# Designing a minibinder against a Bacillus spore coat protein

The target is a Bacillus spore coat protein, or possibly one domain of it: MEQEKIDILAETLLLEVITQKVEMIEQLPIMLKGIDYLNGWAEVISKTTECEIFESDAPSVMNFFTVGEKVLIELEMPCLISTWQNREQLLRITTTVKAKCLVSHAEVFDWNNMNKIELLNRQKDVQFVELNYIDTECDDIRAY

Starting minibinder: MTPQQRARLEHTEQRLRELREMARRDPEGQAQVAEREAIFEEIRDALLNGEIDHAEFKKRIQALQRKNWKLAKRLSQ

Predicted starting complex, target first:
């Protein structure tokens, strides 16, 4: 697999899949693990109804390995995330997503004609082998 | 307009003001900021006119913010 093709895959398919994953509420306790617990993150997490990425870089490919018809891609994606209880903003979180994604059928992907329908059809081919958050900080806690 | 949409617009507008300040002595950077400001206005107008829904607004504003992130990195070098 050529580096250029892996970068395109990361900036298109993987960007979408990672964004959807990171915005899941279930990721919030994982993201906040290891941050200062003096503020009672459990209560904030339980109140949260929505998480949104406000700003991010494109995923940077750190390494990749071809295994048969699959490719394992290691990447990083810096993000700024806002959390909400309904219409009330709760937290602003800065973090870097570190992921290892295993992508099936990578060699048959049409790199020149990425469109929304094709992207949706290929999201099922992405498996997270690892998903971690590093350098996580909370900038603002306005719910208090 | 929802509070989430308002918050995204305000955040992006503040980011654009920061980029303009960073580019104040960089004519190429100034042109790049102007392009991003035009895209921002298009997105805001489309949302306010009911031409795009929340999902489309979110996709467009996130894409603009990725362009803004890249520009900030170049201007800080």

All structures and changes in binding described here are computed, not measured.

## 1. K70M

Does K70M favour binding or disfavour it?

Prediction: It strongly disfavours it, so the starting design stays. K70, in the binder's third helix, only grazes the target's D57. Methionine removes a positive charge near this acidic residue, which may matter, but the mutant cannot be placed reliably on the target and the cause is uncertain.

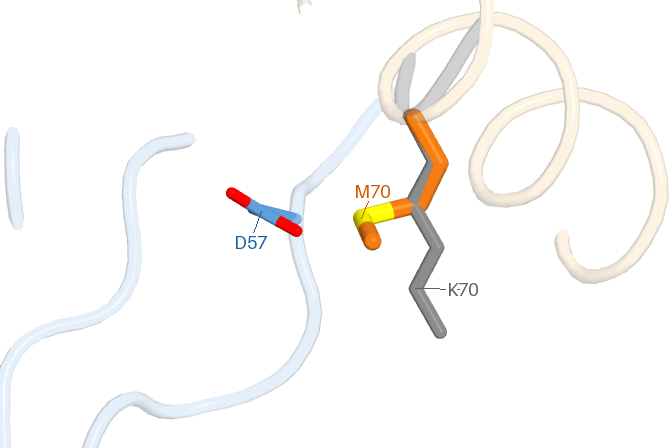
K70M near target D57, overlaid on the starting design's pose, with the old side chain in gray, the new one in orange and target residues in blue. These views use one predicted model apiece and draw its polar contacts as dashes; the discussion ignores those that don't recur across predictions.

## 2. T2N

Does T2N make the design a weaker binder?

Prediction: Yes, weaker, and the mutation is dropped. T2, in the loop before the binder's first helix, just brushes target R87. The mutant's position on the target is uncertain, and so light a contact does not explain the loss.

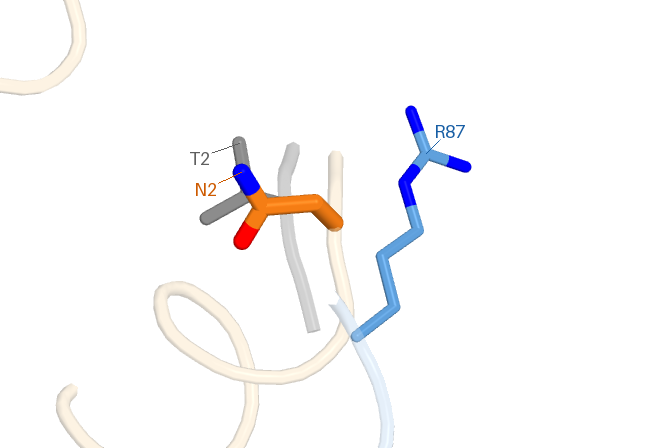
T2N beside target R87.

## 3. R8H

What is the expected affinity change for R8H?

Prediction: An increase, making this the best design so far. In the first helix, R8 lies against target E52 and F54, forms a salt bridge with E52 and hydrogen-bonds to the backbone of target I53. Histidine gives up the bridge and backbone bond but keeps the packing and hydrogen-bonds to E52. Binder H54 also gains a hydrogen bond to E52, and binder K58 settles against it. The more compact side chain may leave room for these neighbours to reach the target strand.

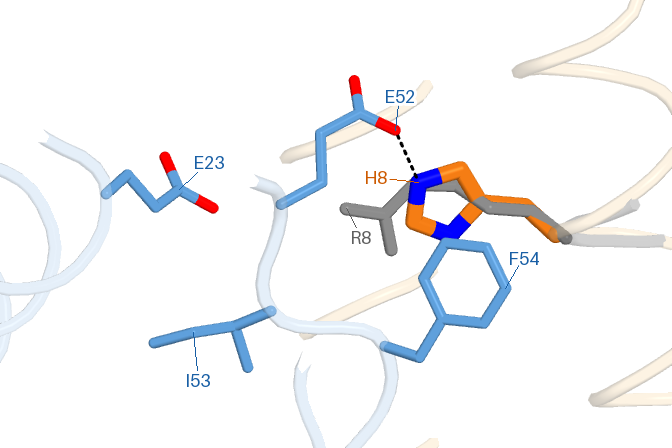
R8H with target E23, E52, I53 and F54.

## 4. K58R

Is the K58R mutant predicted to bind better than the best design so far?

Prediction: No, worse, so lysine stays. In the third helix, K58 forms a salt bridge with target E23 and rests against target E52. Arginine keeps these contacts and adds a bridge to E52, so the contacts do not account for the decline. An extra salt bridge need not improve a design.

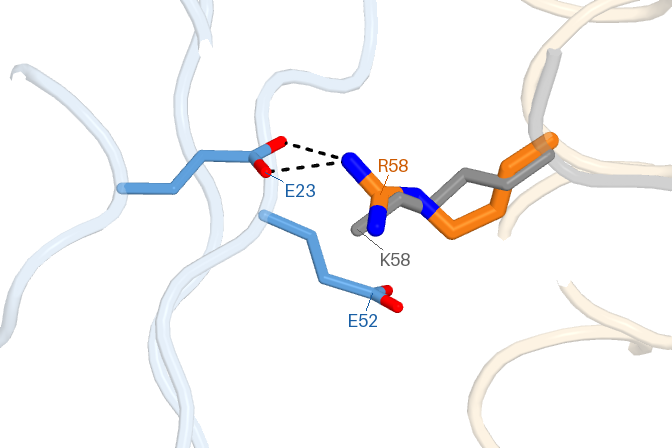
K58R with target E23 and E52.

## 5. R66I

Does R66I help binding or hinder it?

Prediction: It hinders it greatly and is discarded. R66, in the third helix, lies against target L15 and D57. Isoleucine still meets L15 and touches target A58, but loses D57, while binder Q62 loses its hydrogen bond to target E23. A hydrophobic group alone seems a poor substitute for a long, positive side chain beside an acidic loop.

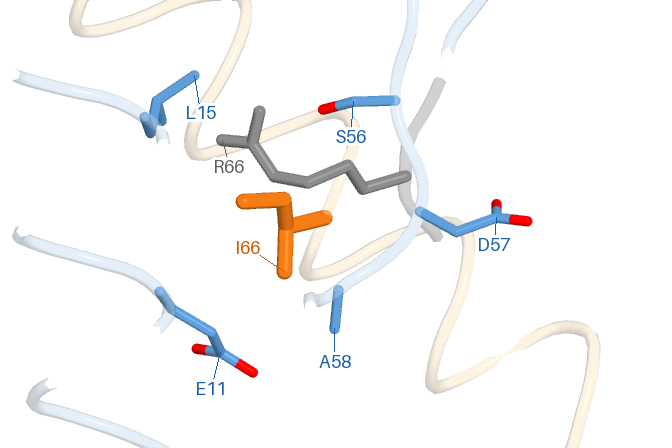
R66I with target E11, L15, S56, D57 and A58.

## 6. R15S

Does R15S weaken binding?

Prediction: Yes, by a wide margin, so arginine stays. R15 reaches from the first helix to form a salt bridge with target E55. Serine, short and neutral, makes no lasting contact. Binder H54, Q62 and Q65 also lose contacts with target E52, E23 and E55 respectively, suggesting that the bridge helps steady the wider interface.

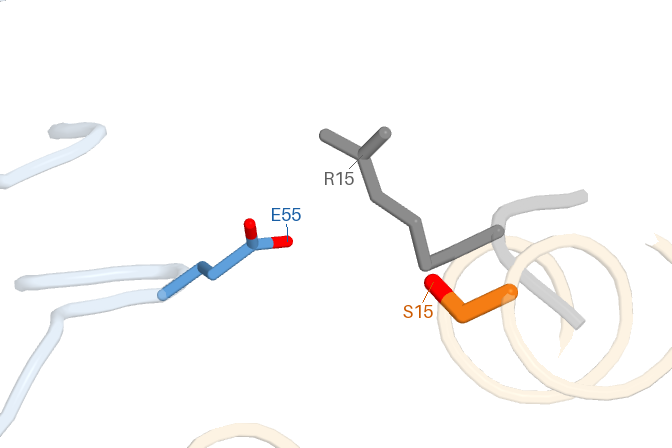
R15S beside target E55.

## 7. W69R

How is affinity expected to change with W69R?

Prediction: It falls sharply, and tryptophan stays. In the third helix, W69 covers target E55, S56, D57 and P78. Arginine still lies along E55 to D57 and adds salt bridges to E55 and D57, but loses P78. Binder P3 gains contact with target W84, while binder H54 and Q62 lose their hydrogen bonds to target E52 and E23. The broad, rigid ring apparently offers more here than charge pairing does.

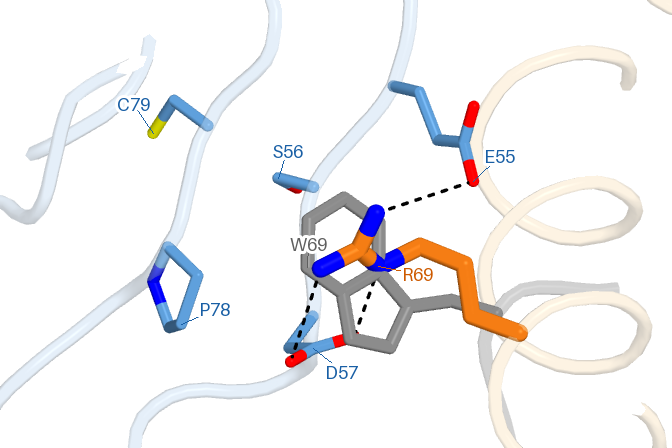
W69R with target E55, S56, D57, P78 and C79.

## 8. P3E

Is P3E predicted to give the better binder?

Prediction: No, a worse one, which is set aside. P3, at the start of the first helix, rests on target R87. Glutamate touches target W84 instead, without pairing with R87. Binder Q4 loses contact with target E52 and the N86 backbone, and binder H54 loses its bond to E52. A flexible, charged residue may seat this helix end less well than a compact, nonpolar one.

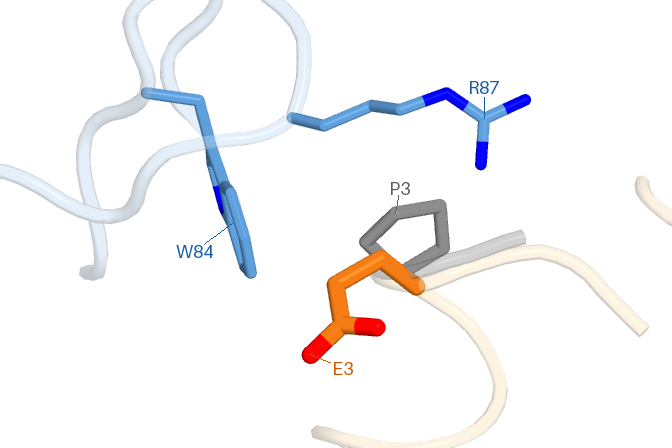
P3E with target W84 and R87.

## 9. Q65G

Does Q65G favour binding or work against it?

Prediction: It favours it, and this mutant, which also carries R8H, becomes the best design so far. In the third helix, Q65 presses against target E55, whereas glycine only skims E55 and S56. Glycine usually destabilises helices, and the contacts offer no clear reason for the gain. Removing the side chain may relieve crowding around E55.

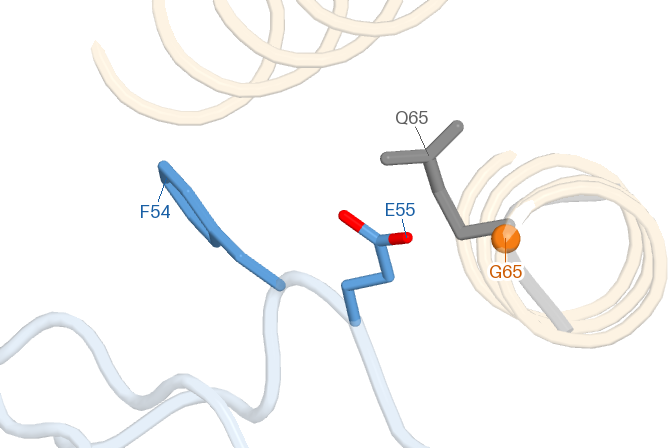
Q65G with target F54 and E55.

## 10. Q4Y

Does Q4Y make the design a weaker binder?

Prediction: Yes, much weaker, so glutamine stays. In the first helix, Q4 hydrogen-bonds to target E50 and the N86 backbone while resting on target W84. Tyrosine keeps W84 but trades those bonds for packing and a hydrogen bond at target E52, which binder H54 stops bonding to. Binder W69 gains contact with target C79. The ring seems unable to replace the links made by glutamine's amide.

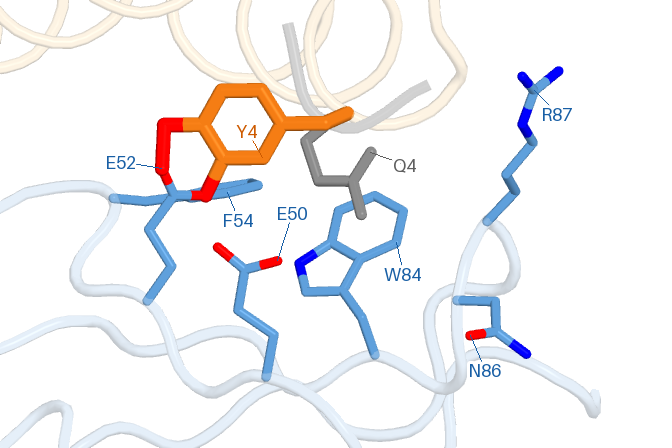
Q4Y with target E50, E52, F54, W84, N86 and R87.

## 11. Q4E

What is the expected affinity change for Q4E?

Prediction: A large decrease, and the mutation is dropped. Glutamate has nearly the shape of glutamine and still lies on target W84, but the hydrogen bonds to target E50 and the N86 backbone disappear. Its side chain normally cannot donate a hydrogen bond, and its negative charge sits close to E50. The amide's chemistry evidently matters beyond its size.

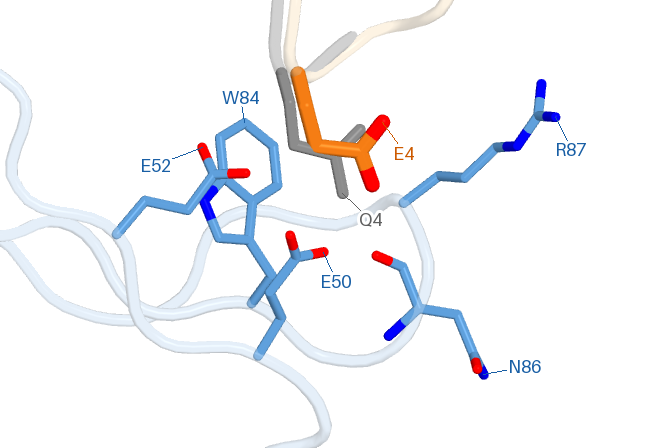
Q4E with target E50, E52, W84, N86 and R87.

## 12. K58G

Is the K58G mutant predicted to be the better binder?

Prediction: No, it is far worse and is not kept. Glycine loses the lysine's salt bridge to target E23 and its packing against target E52, and binder H54 loses its bond to E52. A positive side chain seems needed between these acidic residues, although K58R shows that charge alone is not enough.

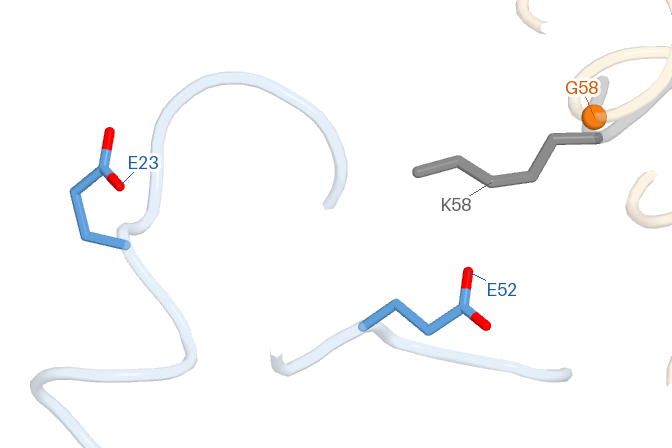
K58G with target E23 and E52.

## 13. H54F

Does H54F favour binding or disfavour it?

Prediction: It disfavours it, so histidine stays. Binder H54, in the third helix, hydrogen-bonds to target E52. Phenylalanine has no polar group and hardly reaches E52. Binder H8 gains packing and binder K58 a salt bridge there, but binder Q4 loses its bond to the target's N86 backbone. A polar ring appears to suit this carboxylate better.

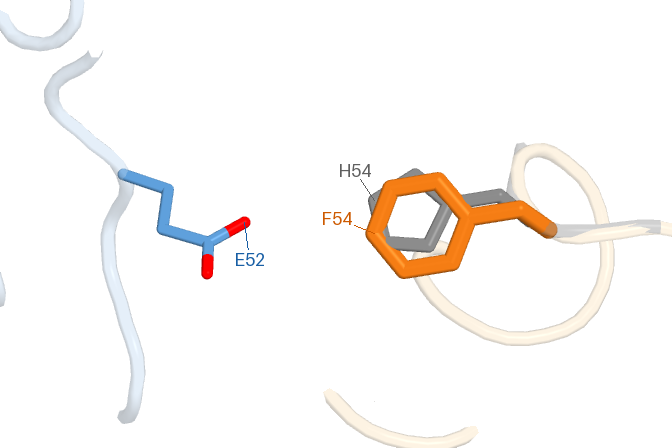
H54F beside target E52.

## 14. R66E

Does R66E weaken binding?

Prediction: Yes, severely, and it is discarded. In the best design so far, R66 lies against target L15, D57 and A58. Glutamate keeps only A58 and brings a negative charge near target E11. Binder H54 loses its bond to target E52 and binder K58 loses E23 and E52, although binder W69 gains target C79. Repulsion probably compounds the loss of arginine's packing.

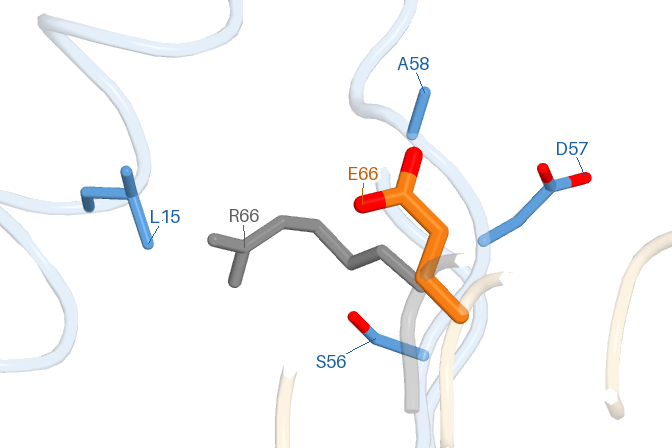
R66E with target L15, S56, D57 and A58.

## 15. R66A

How is affinity expected to change with R66A?

Prediction: It drops steeply, so arginine stays. Alanine loses target L15, D57 and A58 and only brushes S56. New contacts from binder H11 to target E55 and binder W69 to target C79 do not compensate. With isoleucine, glutamate and alanine all faring poorly, this position seems to need arginine's reach, probably together with its charge.

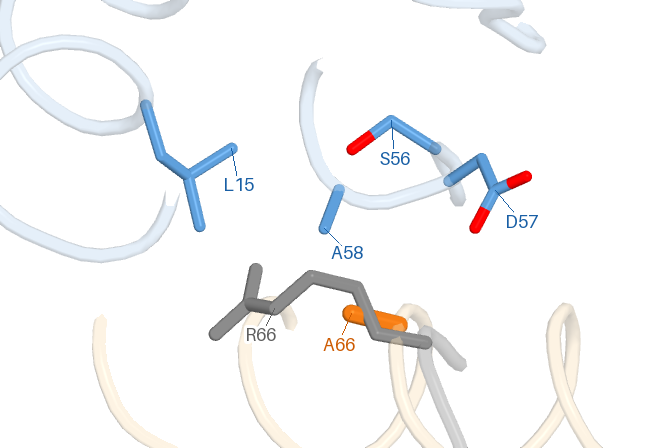
R66A with target L15, S56, D57 and A58.

## 16. P3V

Is P3V predicted to give the better binder?

Prediction: No, a comparable one, and proline is kept. In the best design so far, P3 rests on target W84 and R87. Valine does the same, although binder K58 slips off target E52. Set beside P3E, this suggests that a small, nonpolar side chain matters more than proline's ring.

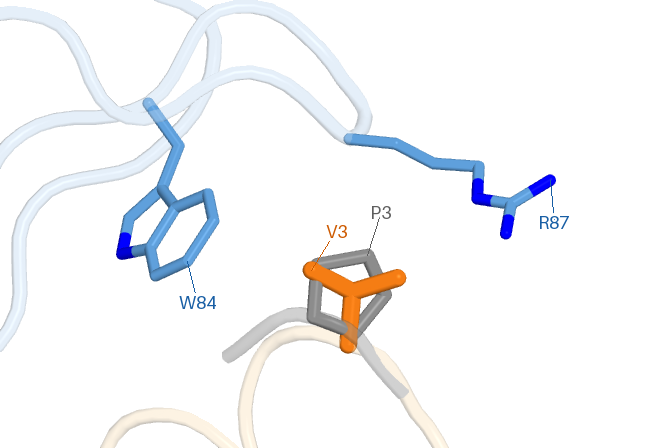
P3V with target W84 and R87.

## 17. Q62F

Does Q62F help binding or hinder it?

Prediction: It hinders it greatly, so glutamine stays. From the third helix, Q62 hydrogen-bonds to target E23 and the I53 backbone, linking a target helix and strand. Phenylalanine lies against target I53 and E55 but cannot make those bonds. Binder K58 switches its salt bridge from target E23 to E52, binder H54 loses its bond to E52, and binder W69 gains target C79. The added packing seems not to repay the lost polar links.

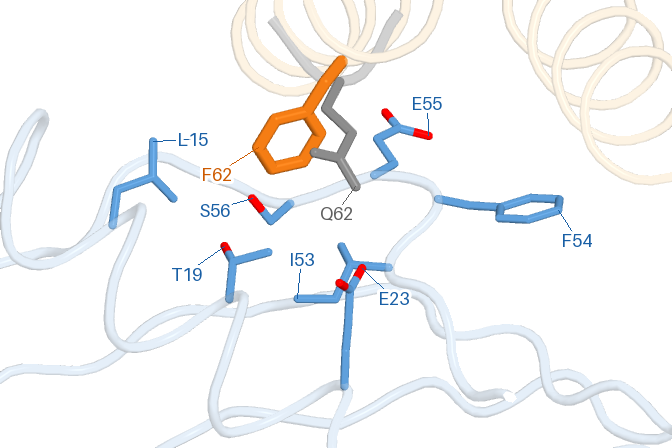
Q62F with target L15, T19, E23, I53, F54, E55 and S56.

## 18. Q4D

Does Q4D make the design a weaker binder?

Prediction: Yes, far weaker, and it is dropped. Aspartate loses the glutamine's contacts with target E50, W84 and N86 and puts a negative charge near target E52. Binder H54 loses its bond to E52, binder K58 trades its E23 bridge and E52 packing for an E52 bridge, and binder W69 gains target C79. Together with Q4Y and Q4E, this points to a need for a slim, neutral hydrogen-bond donor.

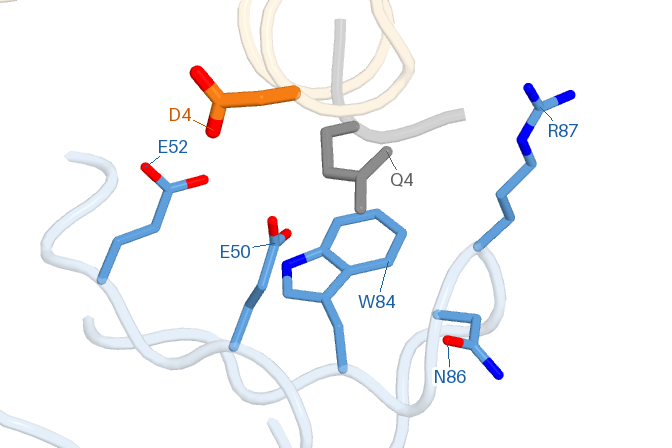
Q4D with target E50, E52, W84, N86 and R87.

## What this target wants from a binder

The best design overall carries R8H and Q65G. It is predicted to bind far better than the starting design, with a confidently modelled interface.

Final sequence: MTPQQRAHLEHTEQRLRELREMARRDPEGQAQVAEREAIFEEIRDALLNGEIDHAEFKKRIQALGRKNWKLAKRLSQ

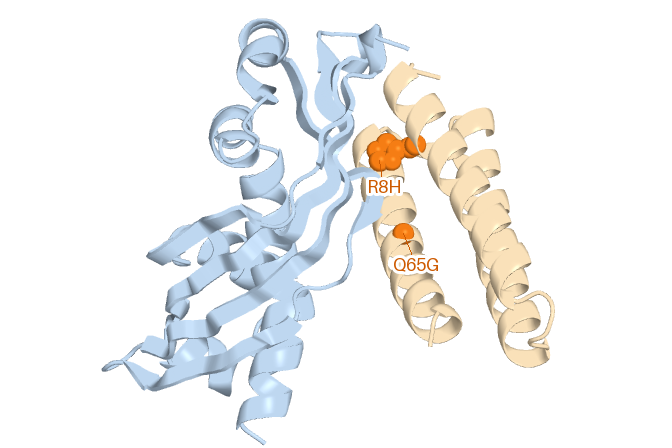
The final complex, with the target in pale blue, the binder in pale orange and the side chains that differ from the start as orange spheres.

The predictions favour hydrogen-bond donors and well-placed positive charges against this largely acidic surface. In the binder's first helix, that means glutamine at 4 for target E50 and the N86 backbone, histidine at 8 for E52 and arginine at 15 for E55. In the third helix, it means histidine at 54 for target E52, lysine at 58 for E23, glutamine at 62 for E23 and the I53 backbone, and arginine at 66 across L15, D57 and A58.

For packing, they favour tryptophan at binder position 69 over target E55 to D57 and P78, and proline or valine at 3 against target W84 and R87. Glycine does better than glutamine at 65. Binder A7 on target F54 and W84, binder H11 among F54, E55, L80 and R92, and binder K73 paired with D57 also line the interface, but are untested.

The predictions argue against acidic residues at binder positions 3, 4 and 66, against tyrosine at 4 or phenylalanine at 54 and 62, and against shortening 15, 58 or 66. They also favour leaving T2 and K70 alone, for less certain reasons. Finally, avoid adding salt bridges at the expense of fit: arginine at 58 or 69 makes new ones, yet is predicted to bind worse.